The surface covered by this nanobody is a stretch of β-sheet, with an exposed edge and neighbouring helices, on a YbaB/EbfC family DNA-binding protein from Catellatospora. All structures, and every gain or loss in binding, are computed predictions that no measurement has confirmed.

Target sequence: MFGDPEEGYRRVDDWQAAIEARAARARELAQRQSELGATVSVAEGSVTATVDHSGRLTTLKLDDRVRGWSLEKLSRTVIEANDAARQAVRTQLDQLIDEAGLRDAP

Starting nanobody: QVQLVESGGGLVQPGGSLRLSCAASGFTLSTYNVAWFRQAPGKEREGVSWLLSLLGTTTYVDSVKDRFTISRHNANNTVYLQMNMLKPEDTAIYYCAAIPPTFYSRGSSGYKYWGQGTQVTVSS

Co-folded model of the target and the binder:
């Protein structure tokens, strides 16, 4: 079937190198994703929320304007800010994946 | 034309101080998140300090905490990095970078505008 044994060795080495390169790039992409986050402000700056790449709320800032709010309004607004921040980081993660795909295209 | 320009680098002795400036033209820096990065010879670029515009907060990598202070001066569209108690390990090219206020990154990914860098050398 194959008249050149050295061709077989070169093909195997090429495949191993390609696998290792792909794995290294996957680790790099995962690291870049883990470093992303988003901050969103709602209610004209009254509530500001920050989430990390996994969507975990890491910071919540309340402006003095909220002192006059009911606890119910405050609670709803905090959830709104958190949801918006989670959506923003999802968008950033999608963009990073798209850019990595474009850079990988031959 | 949009650009960020760093200045204020130089040669200092250990224990000395420097203040880096990052001046923006062509856009309003106060509406962006701003970060300082550094790259030492043979090393990867690493984040140093972050100023989050919507939160009004600053953060630092542990190795520079209590020695470096990031601040903003909106009237001149400039962000500063005050570096005190400098060590030889702080020797690097320092870059400022800006990203829209809804996003941030502790690594270099996603930053929209970058300066060309300013050299800081800490040596006796």
């Amino acid at each position: 079937m194959f008249g050149d044994p050295e061709e077989g060795y070169r093909r195997v080495d090429d495949w191993q190198a390609a696998i290792e390169a792909r794995a290294a790039r996957a680790r790099e992409l995962a690291q870049r994703q883990s470093e992303l986050g988003a901050t969103v402000s709602v209610a004209e700056g009254s509530v500001t929320a920050t989430v990390d790449h996994s969507g975990r709320l890491t910071t919540l800032k309340l402006d003095d304007r909220v002192r006059g709010w009911s606890l119910e309004k405050l609670s709803r607004t905090v959830i709104e800010a958190n949801d918006a921040a989670r959506q923003a980081v999802r968008t950033q993660l999608d963009q990073l994946i798209d850019e990595a795909g474009l850079r990988d295209a031959p | 034309q949009v650009q960020l320009v760093e200045s204020g680098g130089g040669l200092v002795q250990p224990g000395g101080s420097l203040r880096l400036s990052c001046a923006a033209s062509g856009f309003t820096l106060s509406t962006y998140n701003v970060a300082w990065f550094r790259q030492a010879p043979g090393k990867e670029r690493e984040g140093v300090s972050w100023l989050l515009s919507l939160l009004g907060t600053t953060t630092y990598v542990d190795s520079v905490k209590d020695r470096f202070t990031i601040s903003r001066h909106n009237a001149n569209n400039t962000v500063y990095l005050q570096m005190n108690m400098l060590k030889p390990e702080d020797t690097a090219i320092y870059y400022c970078a800006a990203i829209p206020p809804t996003f941030y990154s502790r690594g270099s990914s996603g930053y929209k505008y970058w300066g060309q860098g300013t050299q800081v050398t800490v040596s006796s």

Numbering runs sequentially along each chain, not by an antibody scheme. At the start, the binder's CDR3 loop forms backbone hydrogen bonds with target Glu35, Gly37 and Thr39, while CDR2 rests on the sheet. All mutations are in the binder, and each variant is compared with the template, the best design so far.

What happens with Leu54→His/Thr102→Ala/Arg106→Lys? Leu54 lies against target Thr39 and Ser41, while Thr102 and Arg106 pair backbone to backbone with target Thr39 and Glu35, respectively.

The variant is predicted to bind worse, and it has no reliable modelled placement. Alanine may favor the extended strand less than threonine does, but the three mutations cannot be judged separately.

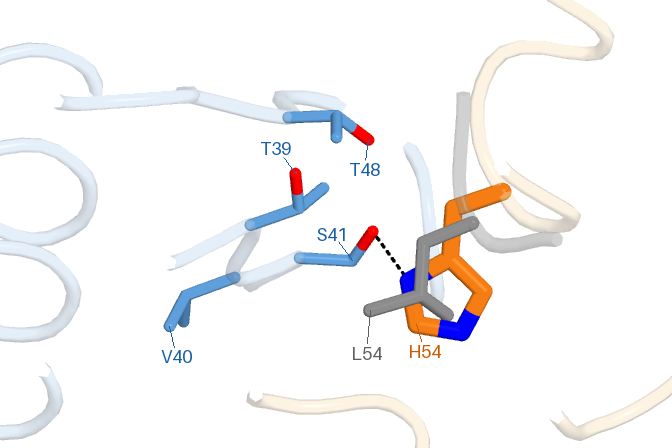
Leu54→His, with the old side chain gray, the new one orange, and target Thr39, Val40, Ser41 and Thr48 blue. Each close-up shows one of several predicted models, with close polar atoms joined by dashes; the text counts only contacts that most of the models share.

How does Pro101→Ala fare, given that this CDR3 proline only grazes target Thr39?

It is predicted to be advantageous and joins the template. Ala101 makes the same faint contact, so contacts do not explain the gain. Removing the proline ring may let the adjoining backbone settle more easily against the target strand.

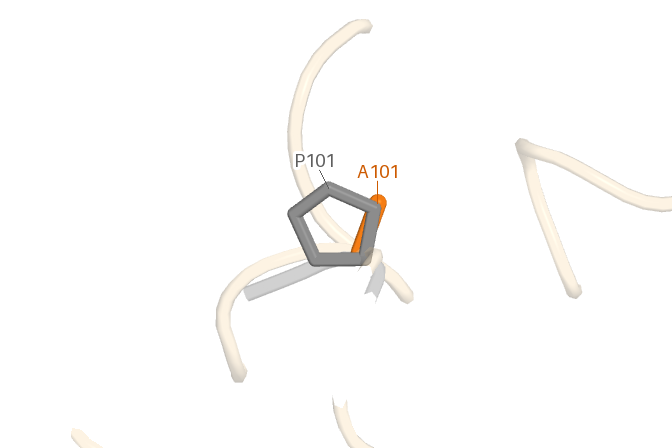
Pro101→Ala, with no target residue near enough to draw.

Ile99, early in CDR3, just brushes target Gln92. What does Ile99→Asn do?

Predicted binding is far worse, with no dependable pose. So light a contact hardly accounts for this; the hydrophobic isoleucine may instead support the loop's own shape.

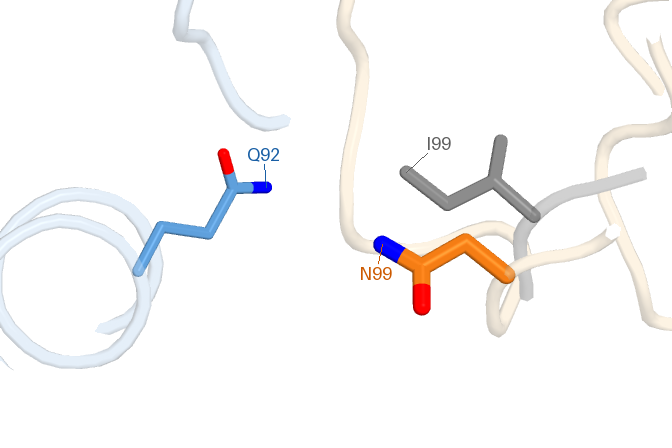
Ile99→Asn beside target Gln92.

Phe103 in CDR3 leans on Ala88 and Gln92 of a target helix. What follows from Phe103→Tyr?

The mutation is predicted to be severely damaging, and the complex becomes uncertain. Tyrosine adds only a hydroxyl, which in this template may lack room or a hydrogen-bond partner.

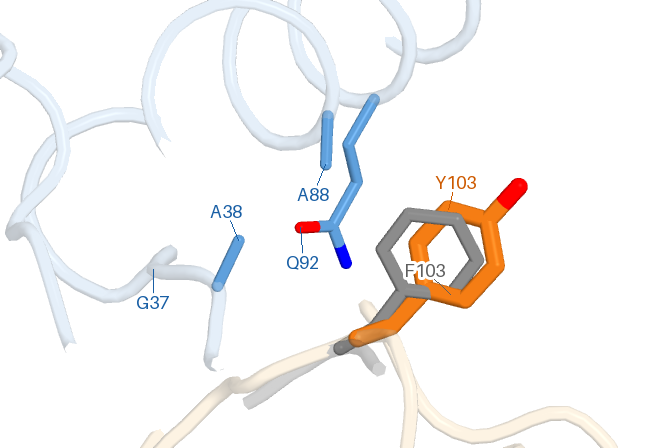
Phe103→Tyr laid onto the template's pose, with target Gly37, Ala38, Ala88 and Gln92.

What about Phe103→Ile, at the same contact with target Ala88 and Gln92?

This variant is predicted to bind far worse and cannot be placed with confidence. Hydrophobicity alone seems insufficient, perhaps because a short, branched side chain lacks the ring's reach and flat face.

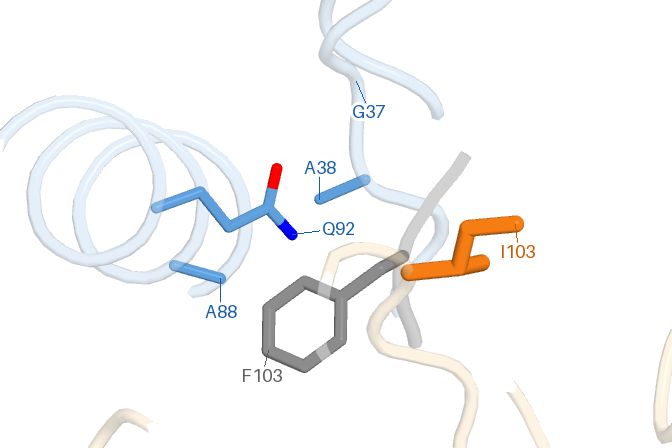
Phe103→Ile near target Gly37, Ala38, Ala88 and Gln92.

Leu54 now rests on target Thr39, and Tyr104 both lies against target Gly37 and pairs with its backbone. How does Leu54→Thr/Tyr104→Phe compare?

The pair is predicted to be highly damaging, leaving no trustworthy pose. A smaller hydrophobic surface in CDR2, the missing tyrosine hydroxyl, or both could be responsible.

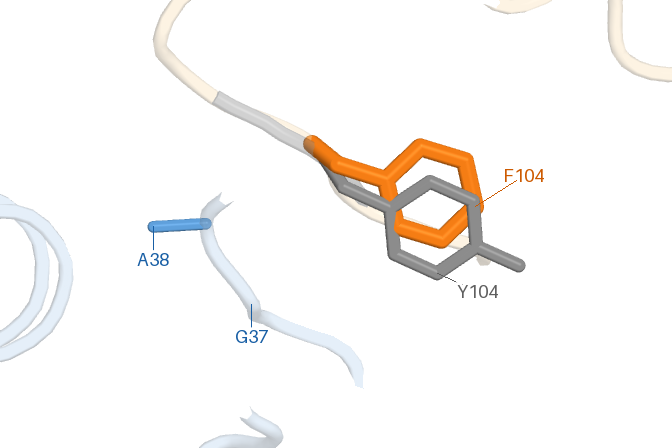
Tyr104→Phe superimposed on the template's pose, with target Gly37 and Ala38.

What is the effect of Gly107→Asp, where the CDR3 glycine lightly touches target Glu35?

Binding is predicted to be much worse, and no clear arrangement emerges. Aspartate could be repelled by the glutamate, or the loop may need glycine's small size and backbone freedom.

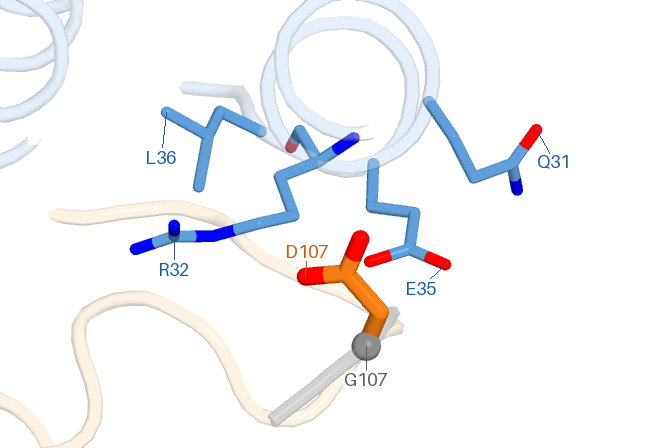
Gly107→Asp laid onto the template's pose, near target Gln31, Arg32, Glu35 and Leu36.

What comes of Tyr104→Thr, which replaces the aromatic residue that contacts target Gly37 and pairs with its backbone?

The variant is predicted to bind better and becomes the template. Thr104 keeps both interactions and adds a hydrogen bond to the backbone of target Gly37. Threonine probably suits this sheet edge because it favors an extended conformation and holds its hydroxyl close to the main chain.

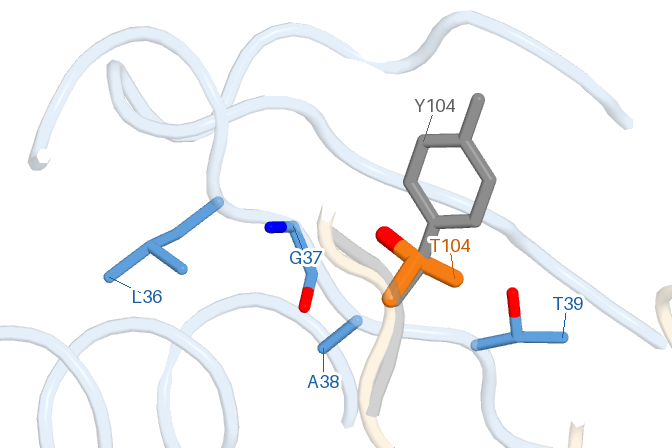
Tyr104→Thr alongside target Leu36, Gly37, Ala38 and Thr39.

Leu54 sits against target Thr39, and Ser109 in CDR3 hydrogen-bonds to target Arg32. Where does Leu54→Ile/Ser109→Gly lead?

It is predicted to be damaging. Ile54 still meets target Thr39, and binder Leu55 gains packing against target Lys61, but Gly109 only skims target Arg32 and Leu36. The lost hydrogen bond is a plausible cause, although the isoleucine may contribute.

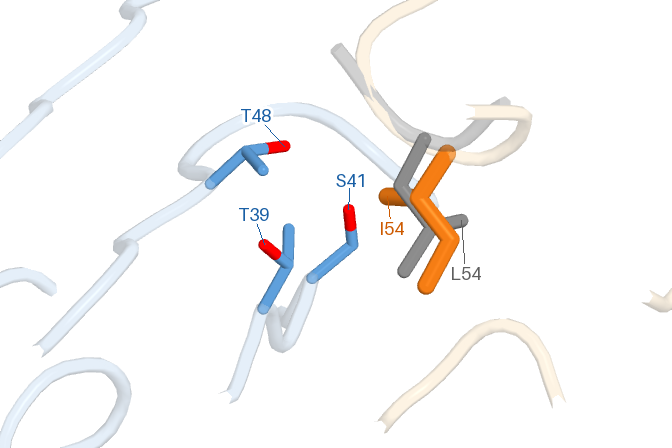
Leu54→Ile with target Thr39, Ser41 and Thr48.

Arg106 holds target Glu35 through a bond between their backbones. What happens with Arg106→Ala?

Far worse binding is predicted, without a reliable pose. Alanine could make the same backbone bond, so the side chain seems to matter, possibly through its positive charge near the acidic glutamate.

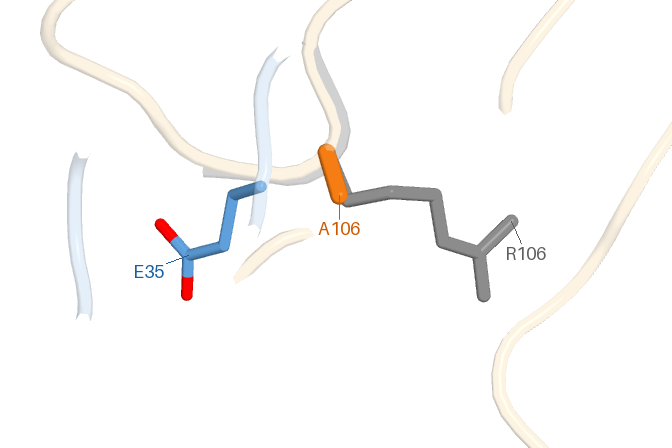
Arg106→Ala superimposed on the template's pose, beside target Glu35.

How does Ser109→Gln turn out, swapping the hydrogen-bond partner of target Arg32 for a longer polar residue?

It is predicted to be strongly damaging, and the binder's position is unresolved. Glutamine may overshoot where serine fits. Together with the earlier glycine variant, this suggests a preference for a short side chain that can accept a hydrogen bond.

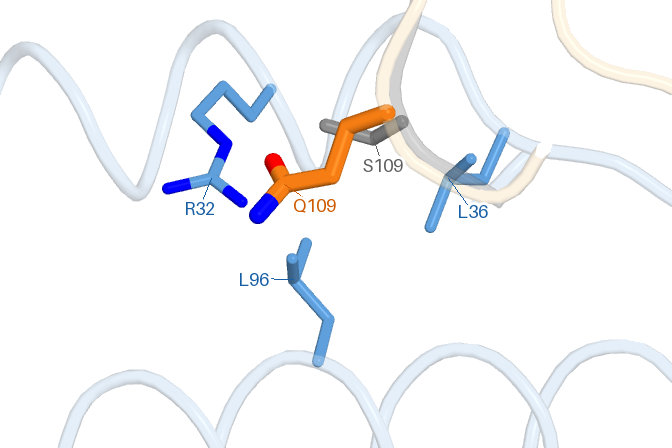
Ser109→Gln laid onto the template's pose, with target Arg32, Leu36 and Leu96.

Thr102 pairs with the backbone of target Thr39, and Phe103 rests against target Ala88 and Gln92. What does Thr102→Val/Phe103→Tyr do?

The combination is predicted to be advantageous, and both mutations are carried forward. The contacts stay the same and offer no explanation. Tyr103 fared badly earlier, but it now sits between Val102 and Thr104, either of which might help position its ring. Valine keeps threonine's strand-favoring branch, though neither mutation can be credited alone.

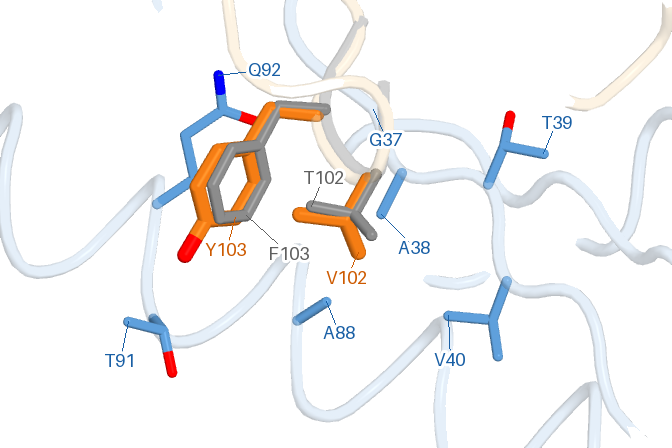
Thr102→Val/Phe103→Tyr with target Gly37 to Val40, Ala88, Thr91 and Gln92.

Thr104 touches target Gly37 and hydrogen-bonds to it through both backbone and side chain. What results from Thr104→Phe?

The variant is predicted to bind much worse. Phe104 retains the packing and backbone pairing but has no hydroxyl for the side-chain bond. That loss, perhaps along with the ring's bulk, is the likely cause.

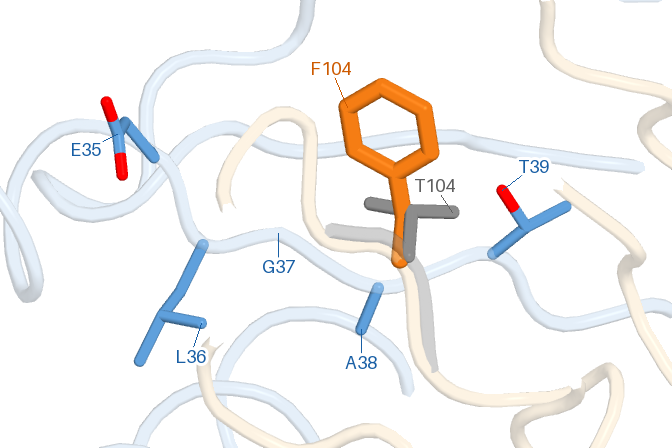
Thr104→Phe beside target Glu35 to Thr39.

Neither Thr28 in CDR1 nor Gly56 in CDR2 has a lasting contact with the target. How does Thr28→Ser/Gly56→Asp fare?

It is predicted to be very damaging. Ser28 stays clear of the target and Asp56 just reaches target Lys61, while binder Leu55 and Thr104 lose their packing against target Thr48 and Gly37, respectively. Replacing the glycine may distort CDR2 and shift the binder, although this variant alone cannot assign the blame.

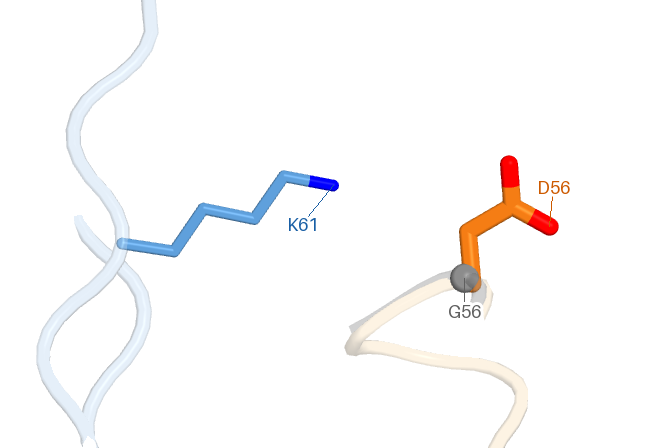
Gly56→Asp near target Lys61.

What about Leu54→Lys/Tyr103→Met/Gly107→Tyr? Leu54 covers target Thr39, Tyr103 meets target Ala88 and Gln92, and Gly107 grazes target Glu35.

Predicted binding is far worse, and no convincing complex forms. The variant puts a charge at a packing site, removes an aromatic ring from the helix contact and replaces glycine with bulk; any of these could be at fault.

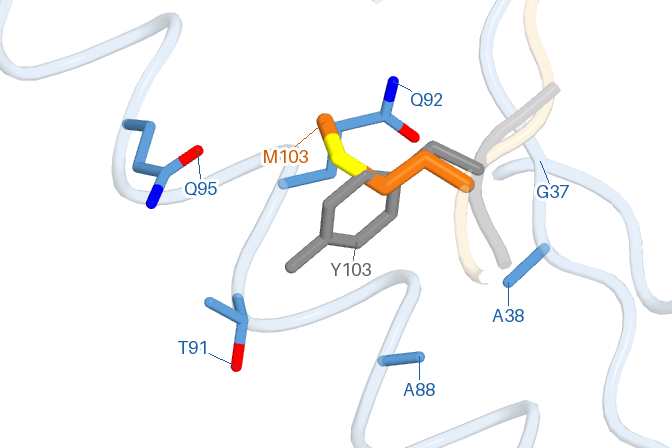
Tyr103→Met laid onto the template's pose, with target Gly37, Ala38, Ala88, Thr91, Gln92 and Gln95.

Tyr103 leans on target Ala88 and Gln92, Ser105 brushes target Glu35 and Leu36, and Arg106 pairs with that glutamate's backbone. What follows from Tyr103→Arg/Ser105→Gly/Arg106→Lys?

These mutations are predicted to be severely damaging, with the pose left in doubt. Losing the ring or loosening the loop could explain it. Lys106 has again appeared in a poorer variant, but its own effect is not isolated.

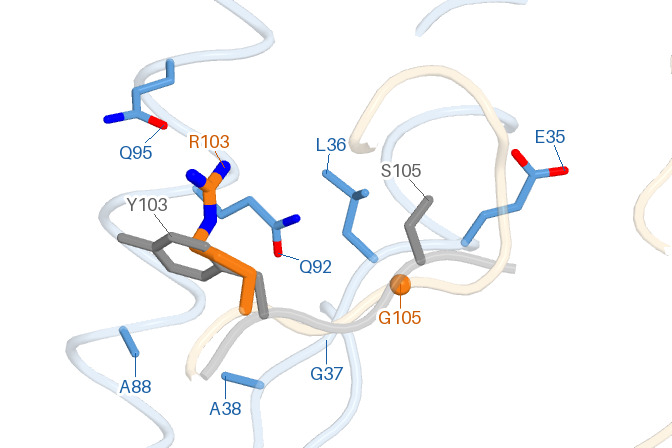
Tyr103→Arg/Ser105→Gly superimposed on the template's pose, with target Glu35 to Ala38, Ala88, Gln92 and Gln95.

What does Thr28→Ser do by itself, at a position without persistent target contact?

It is predicted to be tolerated, with binding about unchanged, and the template keeps Thr28. Serine likewise stays off the interface. This points to Gly56→Asp as the likely source of harm when the two were combined.

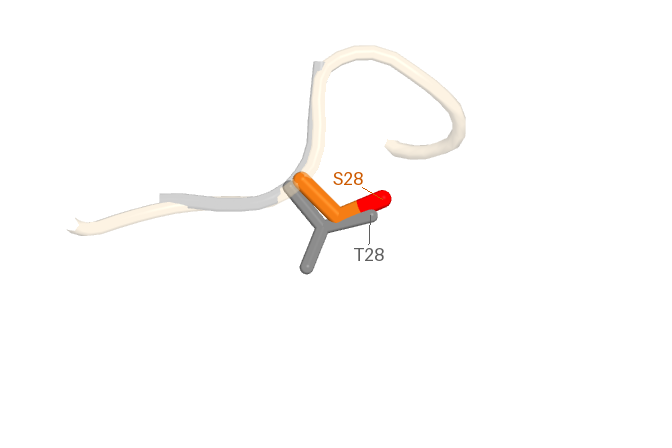
Thr28→Ser, with no target residue close enough to show.

How does Gly107→Leu compare, placing an uncharged side chain where glycine skims target Glu35?

It is predicted to bind far worse and has no dependable placement. Acidic, aromatic and aliphatic replacements have all accompanied large losses, though tyrosine came with other mutations. A need for glycine's compactness or flexibility fits this pattern better than charge repulsion alone.

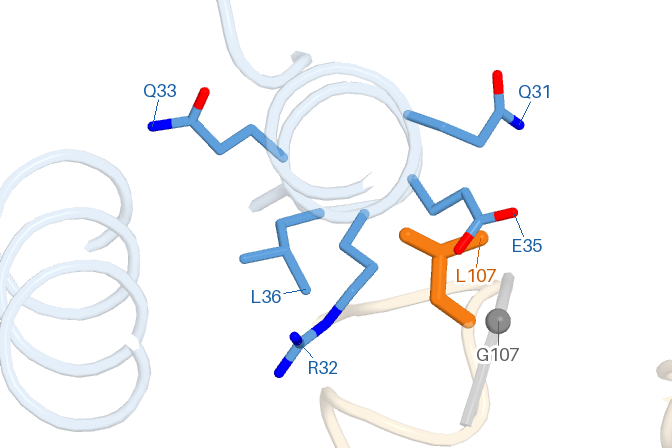
Gly107→Leu laid onto the template's pose, near target Gln31, Arg32, Gln33, Glu35 and Leu36.

Val34 in CDR1, Leu52 in CDR2 and Ser108 in CDR3 all lack stable contact with the target. What comes of Val34→Thr/Leu52→Asn/Ser108→Thr?

The variant is predicted to bind better, and all three mutations are kept. Asn52 forms a new hydrogen bond to target Thr39, while neither new threonine engages the target. An amide meeting that residue is a plausible source of the gain, but indirect effects of the other mutations cannot be excluded.

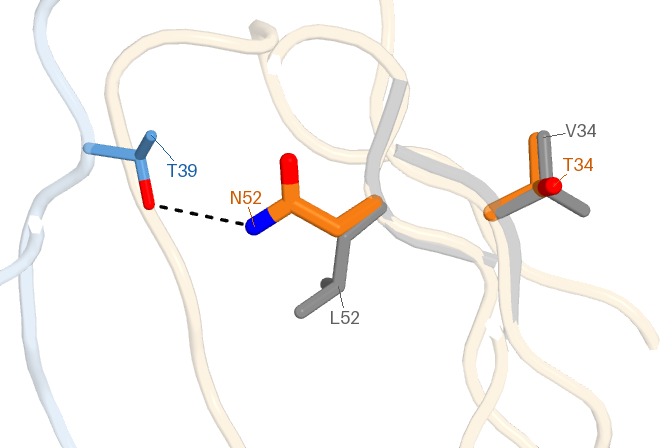
Val34→Thr/Leu52→Asn with target Thr39.

This is the best design overall, carrying Val34→Thr/Leu52→Asn/Pro101→Ala/Thr102→Val/Phe103→Tyr/Tyr104→Thr/Ser108→Thr. It is predicted to bind far better than the starting nanobody, with a confidently modelled interface.

Final sequence: QVQLVESGGGLVQPGGSLRLSCAASGFTLSTYNTAWFRQAPGKEREGVSWLNSLLGTTTYVDSVKDRFTISRHNANNTVYLQMNMLKPEDTAIYYCAAIPAVYTSRGTSGYKYWGQGTQVTVSS

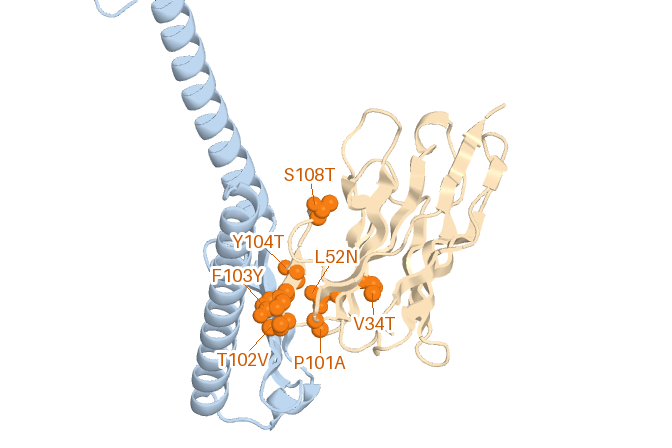
The final complex, with the target pale blue, the binder pale orange and side chains that differ from the start as orange spheres.

Against this target, the predictions favor a CDR3 that runs along the sheet edge, with binder positions 102, 104 and 106 pairing with the backbone of target Thr39, Gly37 and Glu35. They favor β-branched residues at 102 and 104, especially Thr104 with its extra hydrogen bond, and alanine over proline at 101. Position 103 prefers an aromatic ring against target Ala88 and Gln92, with tyrosine succeeding only alongside Val102 and Thr104. Arg106 is best retained, as is the short, polar Ser109 facing target Arg32. In CDR2, the favored arrangement has Leu54 on target Thr39, Leu55 across target Thr39, Thr48, Thr59 and Lys61, and Asn52 supplying a hydrogen bond.

The predictions disfavor isoleucine at 103, phenylalanine at 104, alanine at 106 and glutamine at 109. They also argue for keeping Ile99, Gly107 and probably Gly56, which touch the target little or not at all but may hold the binding loops in shape.